# Substitutions in a nanobody against a Galactobacter Aha1-like protein

The target was the Activator of Hsp90 ATPase homologue 1/2-like C-terminal domain-containing protein from Galactobacter: MSATLPANEIPDDADALRVRAVLSAPVERVWDFVTEPGWFINDGQWRDHRVETPSPGRHLVIDPVYGEFEFDDVEVVPLVRYVSKGAHTGGDTAAPATITSFELTEVEGGTELIITETGFAGLGLGEAETRAAIDANVEAWILELRLAAEALAGPA

The starting binder was a 122-residue nanobody: DVQLVESGGGSVQAGGSLRLSCAASGRTSGRNVMAWFRQAPGKEREFVVAINRNSGRASYADSVKGRFTISVDNAKDTVYLQMNSLKPEDTAVYYCAAAGLRWFGNREKWYWGLGTQVTVSS

Here is the predicted structure of the unmutated complex.
């Protein structure tokens, strides 16, 4: 990771965040990494999870401390874009959730990963609290990108 | 185990002012997003204001906009809430909060202080 940290690329008044990083790994390796359900469910350090896939495109990530997180695949374009909806609160797919996109582009030195998360306004938090949630998740994604960069830069 | 520590609560007459403080330590130290929530008797906890300490942006609930001002002293890891033109409906326990490392849908992602009472009498 260079001295430049990722920052939110979306205007302050949008119901979205976008961050990006270049990861020192080939696109196939980054693809396998970001499509592993729950790869970003951490607490500042990597956490091991049990993952179940009860049906195609539906994933349940089970953390022994933090409980269950349910995600639905929205779009899967191999090696290019993975779009997921989650985590649904309480394992209920009817519960509100944001939509997260992982977009990959081959670049010099590795793979550019663009993360976009949208749909915070639908979470029932009100306008001001929604803005705070977006800001908090920008910080969270920056930390997750650091962990990913470290994991992908090391030997297999 | 470390906490957010609120202070500055008390009783005032309507129209008065109070200034709340929240000092962060341990796991909550250095968090960019900090907030104040409040809970009146018999009501659910409600959002009051948050600040992104990195960008300086503050986001206020409509009910307090123009009357309350959040500020920070980054050297002391402390946020302040200046509350002016207080009304009886501002009576509540006020909680300081710091954003956790993860956000998952509408799951609660805040580390919470123990709260400080604010009472506004007519």
């Amino acid at each position: 990771m260079s001295a430049t940290l990722p920052a939110n690329e979306i205007p302050d008044d949008a119901d979205a965040l976008r961050v990006r990083a270049v990861l020192s790994a080939p696109v196939e390796r980054v693809w396998d990494f970001v499509t592993e359900p729950g790869w970003f469910i951490n607490d500042g350090q990597w956490r091991d999870h049990r993952v179940e896939t009860p049906s195609p495109g539906r994933h349940l990530v089970i953390d022994p401390v933090y409980g269950e997180f349910e995600f639905d695949d929205v779009e899967v374009v191999p090696l290019v874009r993975y779009v997921s909806k989650g985590a649904h609160t309480g394992g209920d797919t009817a519960a509100p959730a944001t939509i997260t996109s992982f977009e990959l582009t081959e670049v010099e030195g590795g793979t550019e990963l663009i993360i976009t998360e949208t749909g915070f306004a639908g979470l029932g938090l009100g306008e001001a609290e929604t803005r705070a949630a977006i800001d908090a998740n920008v910080e969270a994604w920056i930390l997750e990108l650091r962990l990913a960069a470290e994991a992908l830069a090391g030997p297999a | 185990d470390v906490q957010l520590v609120e202070s500055g609560g008390g009783s005032v007459q309507a129209g008065g002012s109070l200034r709340l403080s929240c000092a962060a330590s341990g796991r909550t130290s250095g968090r960019n997003v900090m907030a104040w929530f409040r809970q009146a008797p018999g009501k659910e906890r409600e959002f009051v204001v948050a600040i992104n300490r990195n960008s300086g942006r503050a986001s206020y609930a409509d009910s307090v906009k123009g009357r309350f001002t959040i500020s920070v002293d980054n050297a002391k890891d402390t946020v302040y809430l200046q509350m002016n033109s207080l009304k009886p409906e501002d009576t509540a326990v006020y909680y300081c909060a710091a954003a956790g490392l993860r956000w998952f849908g509408n799951r609660e992602k805040w580390y919470w202080g123990l709260g400080t009472q604010v009472t506004v009498s007519s």

Residues are numbered sequentially along each chain, not by an antibody scheme. The target site combined a helix spanning Glu127 to Glu144, rich in alanines and acidic residues, with a hydrophobic patch around Ile41, Phe69 and Ala87. The binder's framework and CDR2 lay against the helix, while CDR3 reached both surfaces. None of these binders was made or tested; all structures and effects on binding are predictions.

## Step 1: R57L and S59A

The CDR2 substitutions R57L and S59A had a neutral predicted effect, leaving the starting design as the running best. Binder Arg57 had formed salt bridges with target Asp12 and Asp135, but also lay near the target's Arg131. Leucine made no lasting contact, and Ala59 kept target Arg131 while losing Ala128. Relief of repulsion may have offset the lost attraction.

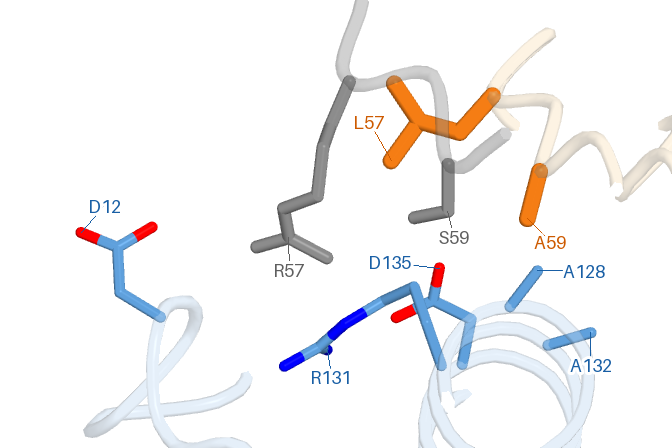
R57L and S59A are shown near target Asp12, Arg131 and Asp135, with old side chains gray, new ones orange and target residues blue. In every panel, a dashed line is a polar contact in that particular model; the text goes by what most predictions agree on, which may be fewer bonds.

## Step 2: R107S

R107S, in CDR3, left the prediction essentially unchanged and was not kept. The arginine had no regular partner, so little was lost. Serine met target His88, and binder Asn32 gained a hydrogen bond to target Glu139, without evident benefit.

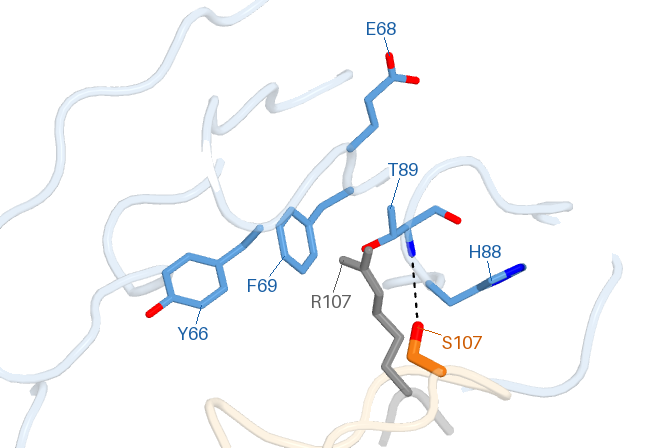
R107S is shown near target His88 and Thr89.

## Step 3: N32L and W103N

Together, N32L in CDR1 and W103N in CDR3 were predicted to be neutral. Binder Leu32 settled against target Glu139 and Leu143, whereas Asn103 gave up the tryptophan's contacts with target Leu125 and Ala133. The gain and loss may have cancelled.

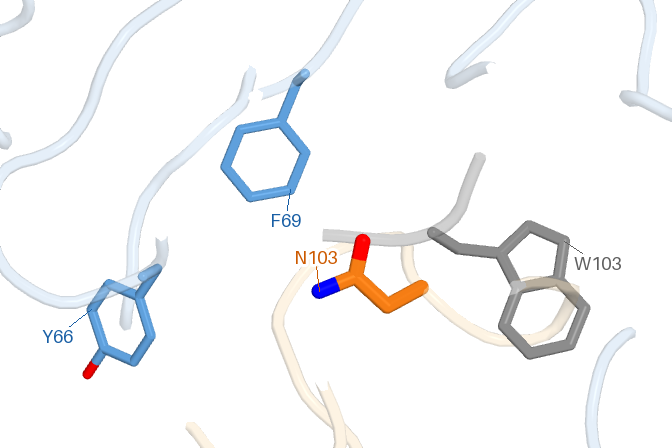
W103N is shown near target Tyr66 and Phe69, with the old binder overlaid on the new pose.

## Step 4: N32D and F104I

The predicted effect of N32D with F104I was negative. In CDR3, Ile104 still occupied the hydrophobic patch, exchanging target Phe40 for Phe71 and adding a backbone hydrogen bond to Ala87. Binder Asp32, however, put a carboxylate beside target Glu139. Either repulsion or loss of the aromatic ring could have been responsible.

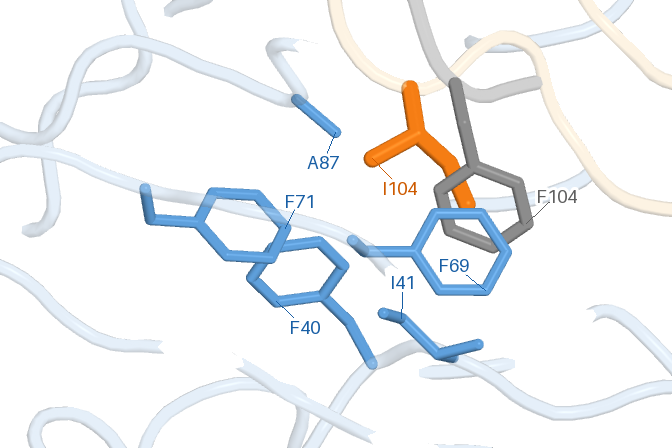
F104I is shown among target Phe40, Ile41, Phe69, Phe71 and Ala87.

## Step 5: A50L and F104M

Combining A50L in CDR2 with F104M gave a negative predicted effect. Binder Leu50 pressed more closely on target Ala132, while Met104 reached target Phe71 but lost Phe40 and Ile41. Flexible methionine may have covered the patch less well, or leucine may have crowded the helix.

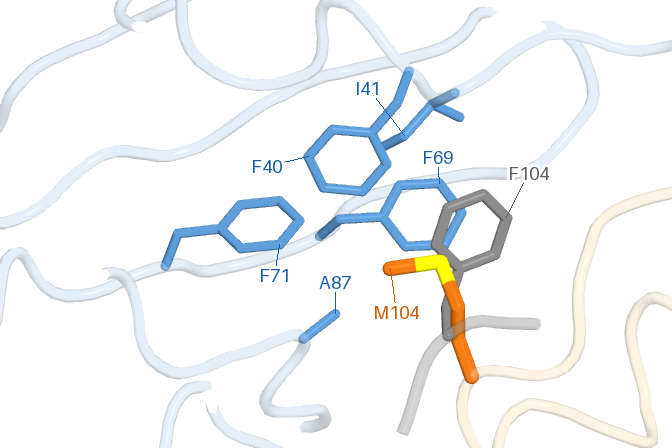
F104M is shown among target Phe40, Ile41, Phe69 and Phe71.

## Step 6: R57I and F104R

For R57I with F104R, the predicted effect was strongly negative. The binder could no longer be placed reliably, so no new contacts could be read. Since leucine had been tolerated at position 57, the likelier cause was the charged Arg104 replacing a ring that had lain among hydrophobic target residues.

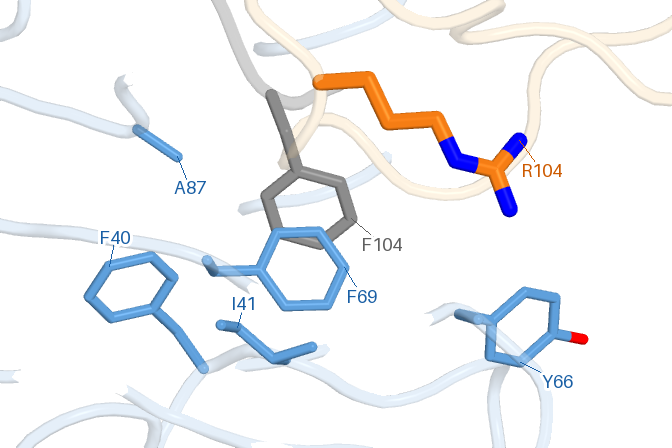
F104R is shown with target Phe40, Ile41 and Phe69.

## Step 7: N52H and K109L

N52H in CDR2 and K109L in CDR3 made no appreciable predicted difference. Binder His52 and Asn32 formed hydrogen bonds to target Glu139, and Leu109 found target Phe69. These contacts looked favorable and did not explain the lack of improvement.

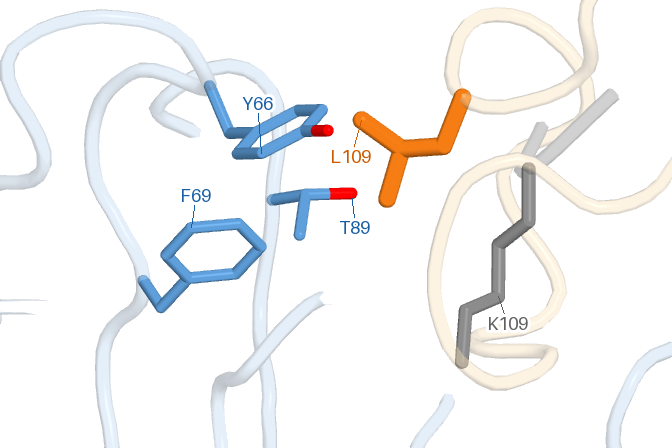
K109L is shown near target Phe69, with the old binder overlaid on the new pose.

## Step 8: A99E

On its own, the CDR3 substitution A99E had a negative predicted effect. The alanine had made no persistent contact; glutamate grazed target Ala136 and Glu139, and binder Leu101 lost target Asp43. Adding an acid near the acidic helix probably outweighed the new hydrogen bonds from binder Asn32 and Asn52 to Glu139.

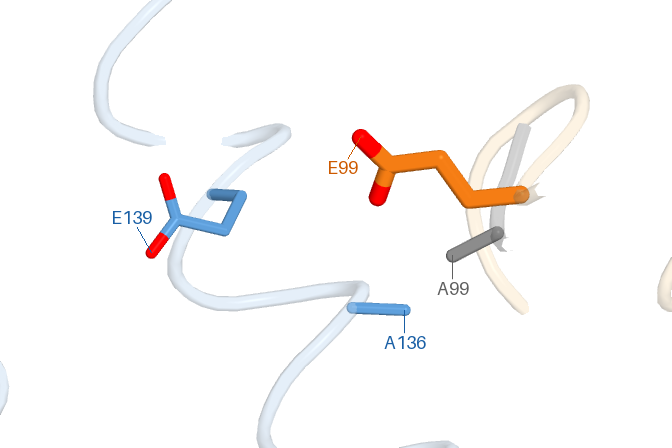
A99E is shown near target Ala136 and Glu139.

## Step 9: R57K and S59L

With R57K and S59L, the predicted effect was neutral. Binder Lys57 preserved the salt bridges to target Asp12 and Asp135, and Leu59 rested on target Arg131 and Ala132. Similar charge and slightly relocated packing were consistent with the outcome.

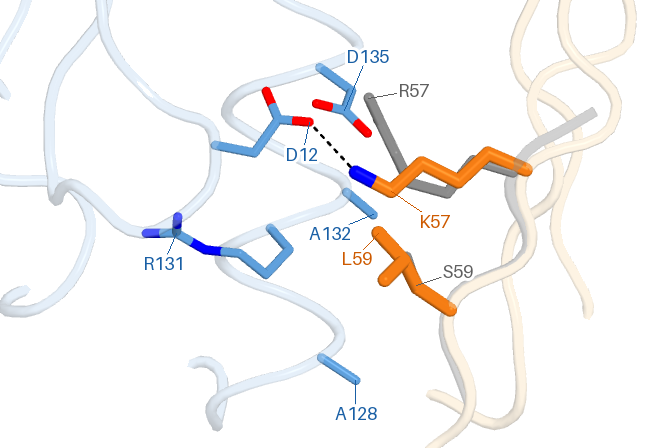
R57K and S59L are shown near target Asp12, Arg131 and Asp135, with the old binder overlaid on the new pose.

## Step 10: L101A

Shortening a CDR3 side chain through L101A was neutral in the prediction. Leucine had contacted target Asp43 and Leu143, whereas alanine only brushed Asn42 and Ala140. The leucine's packing apparently contributed little in this pose.

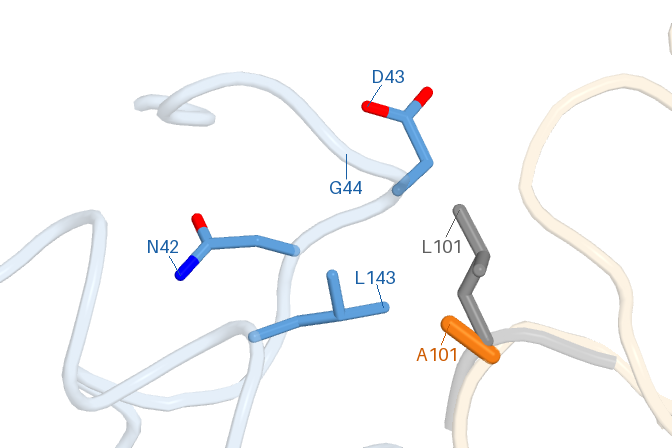
L101A is shown near target Asn42, Asp43 and Leu143.

## Step 11: V33R and R107V

A strongly negative predicted effect followed V33R in CDR1 and R107V, and no dependable pose emerged. Binder Val33 had sat against target Ala136, where a long, charged side chain might not fit. Position 107 had already accepted serine, making V33R the likelier cause, although it was not isolated.

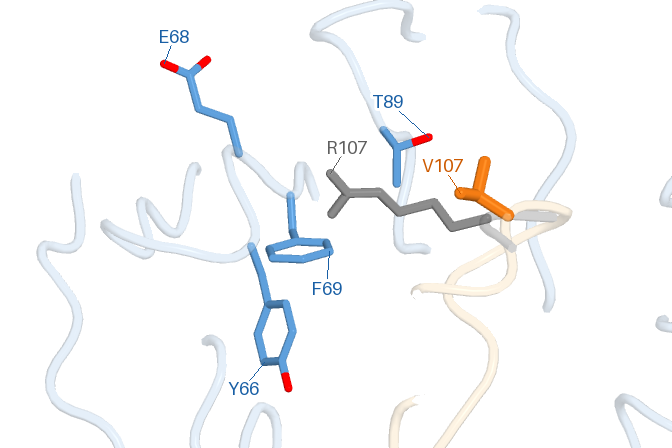
R107V is shown with target Tyr66, Glu68, Phe69 and Thr89.

## Step 12: W103Q and F104W

W103Q with F104W had no net predicted effect, and the starting design remained the running best. The two positions traded surfaces: binder Gln103 met target Phe69, while Trp104 covered target Leu125, Ala132, Ala133 and Ala136. CDR3 seemed able to engage the site in either arrangement.

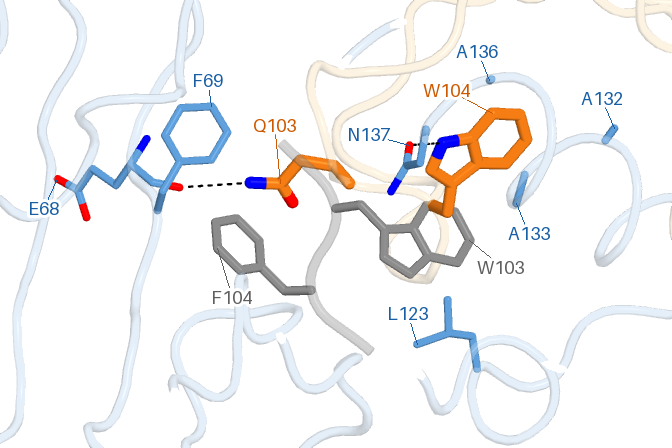
W103Q and F104W are shown near target Phe69, Ala133 and Ala136, with the old binder overlaid on the new pose.

## Step 13: N52S and G100S

The predicted effect of N52S in CDR2 with G100S in CDR3 was positive, and this design became the running best. Binder Asn52 had only skimmed target Asp135; Ser52 and nearby Ser55 now donated hydrogen bonds to target Glu139. Binder Ser100 added a contact with target Tyr66 that glycine had lacked. Small hydroxyl groups suit a carboxylate, but either substitution could have supplied the gain.

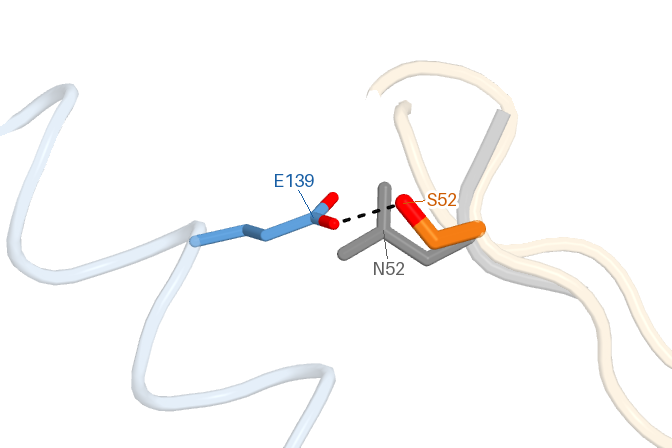
N52S is shown beside target Glu139, with the old binder overlaid on the new pose.

## Step 14: V33I and F104W

Enlarging two side chains through V33I and F104W had a neutral predicted effect, and neither was kept. Binder Ile33 retained target Ala136, and Trp104 extended across the patch to target Phe40 and Phe71. The extra hydrophobic bulk appeared to be merely tolerated.

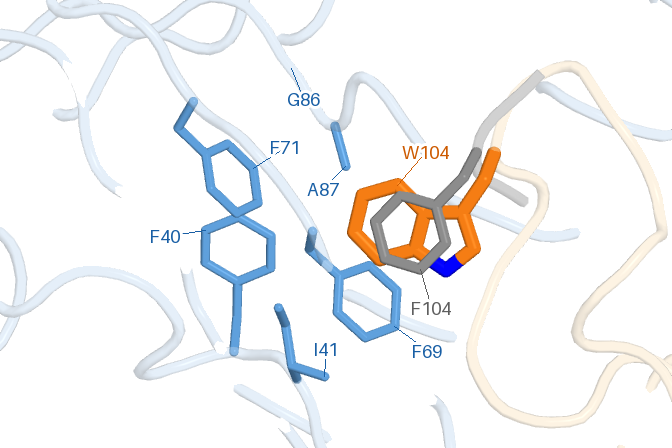
F104W is shown among target Phe40, Ile41, Phe69 and Phe71.

## Step 15: N54D and S100D

N54D in CDR2 and S100D together had a strongly negative predicted effect. Binder Asp54 brought a like charge close to target Glu139, and Asp100 nearly lost the serine's contact with target Tyr66. The pose shifted, separating binder Val33 and Phe47 from target Ala136 and Ala132. Repulsion from the acidic site was a plausible cause.

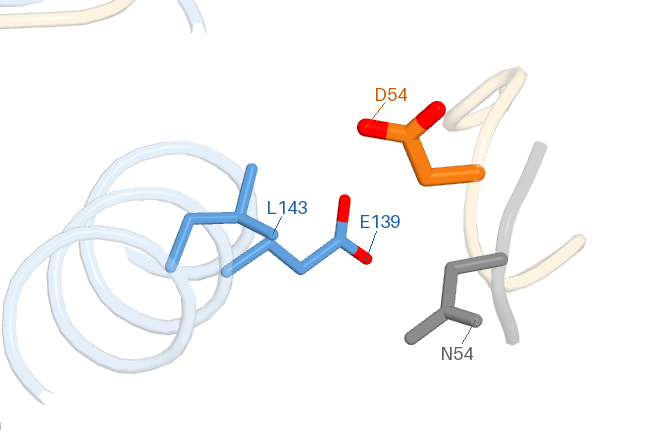
N54D is shown near target Glu139 and Leu143.

## Step 16: R57S

R57S alone produced a positive predicted effect and was carried forward. Serine gave up the salt bridges to target Asp12 and Asp135, keeping only a glancing contact with the latter. The contacts did not explain the gain, although step 1 had also suggested that these bridges were dispensable.

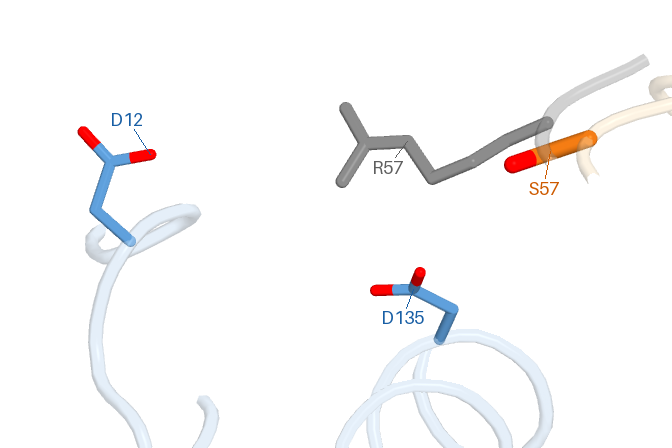
R57S is shown near target Asp12 and Asp135.

## Step 17: R31L and Y111Q

The prediction scarcely moved with R31L in CDR1 and Y111Q in CDR3, so the running best stood. Binder Arg31's hydrogen bond to target Tyr66 disappeared, as did Tyr111's faint contact there. In the shifted pose, binder Leu101 gained target Ala136 and Glu139, perhaps compensating.

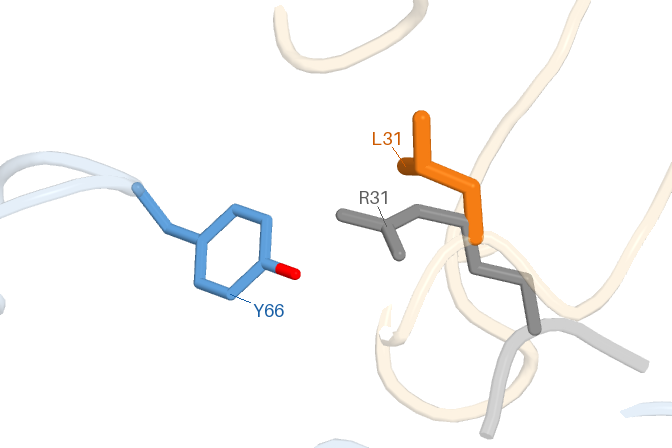
R31L is shown beside target Tyr66.

## Step 18: G105A and W110R

For the CDR3 pair G105A and W110R, the predicted effect was positive, and both were kept. Binder Trp110 had lacked a stable partner, whereas Arg110 formed a salt bridge with target Glu129. Ala105 lightly touched target Phe120, Leu123, Leu125 and Ala133. The pose also shifted, adding hydrogen bonds from binder Arg27 to target Tyr66 and from binder Asn54 to target Glu139. The salt bridge plausibly helped, but its share could not be separated.

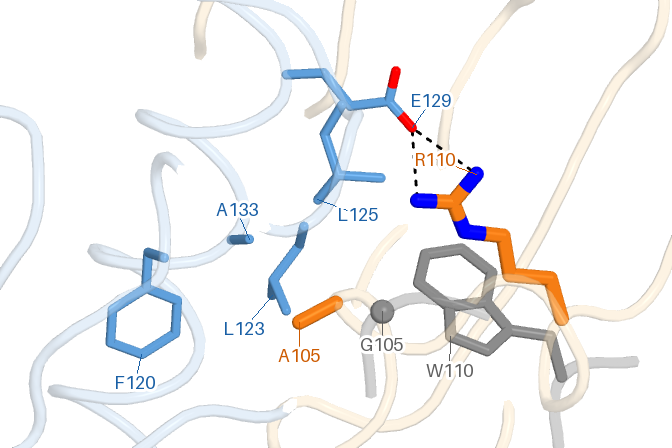
G105A and W110R are shown near target Leu123, Leu125 and Glu129.

## The final design

The overall best carried N52S, R57S, G100S, G105A and W110R: DVQLVESGGGSVQAGGSLRLSCAASGRTSGRNVMAWFRQAPGKEREFVVAISRNSGSASYADSVKGRFTISVDNAKDTVYLQMNSLKPEDTAVYYCAAASLRWFANREKRYWGLGTQVTVSS

Its predicted binding was far better than that of the start, with a confidently modelled interface. Binder Trp103 now covered the hydrophobic patch and Phe104 lay on the helix, reversing their original roles.

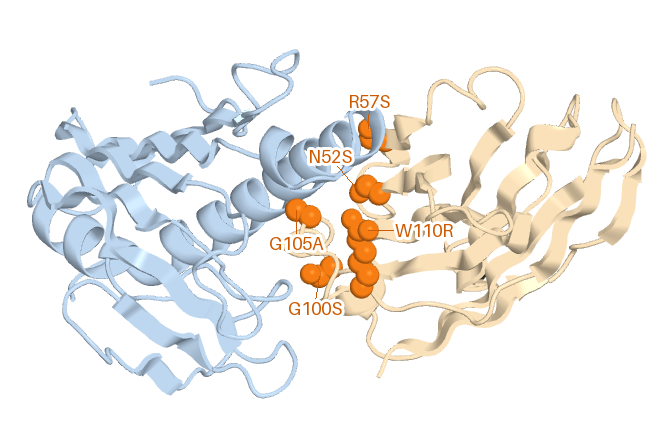
The final complex is shown with the target pale blue, the binder pale orange and the side chains that differ from the start as orange spheres.

## What this target wants from a binder

The predictions favor small, neutral hydrogen-bond donors at binder positions 52, 54 and 55 around target Glu139, and serine over arginine at 57. In CDR3, they favor aromatic residues at 103 and 104 to cover the target's Phe69 patch and the alanine face of its helix, although 103 tolerated polar replacements. Binder Ser100 against target Tyr66, a small Ala105, and Arg110 opposite target Glu129 also belong to the preferred design, though each arrived with another substitution. Framework Phe37 and Phe47 supply packing near the start of the helix.

The predictions disfavor added acids near target Glu139: every design with one at binder position 32, 54 or 99 fared worse. Arginine at 33 or 104, and isoleucine or methionine at 104, also look best avoided, on the more limited evidence of paired substitutions.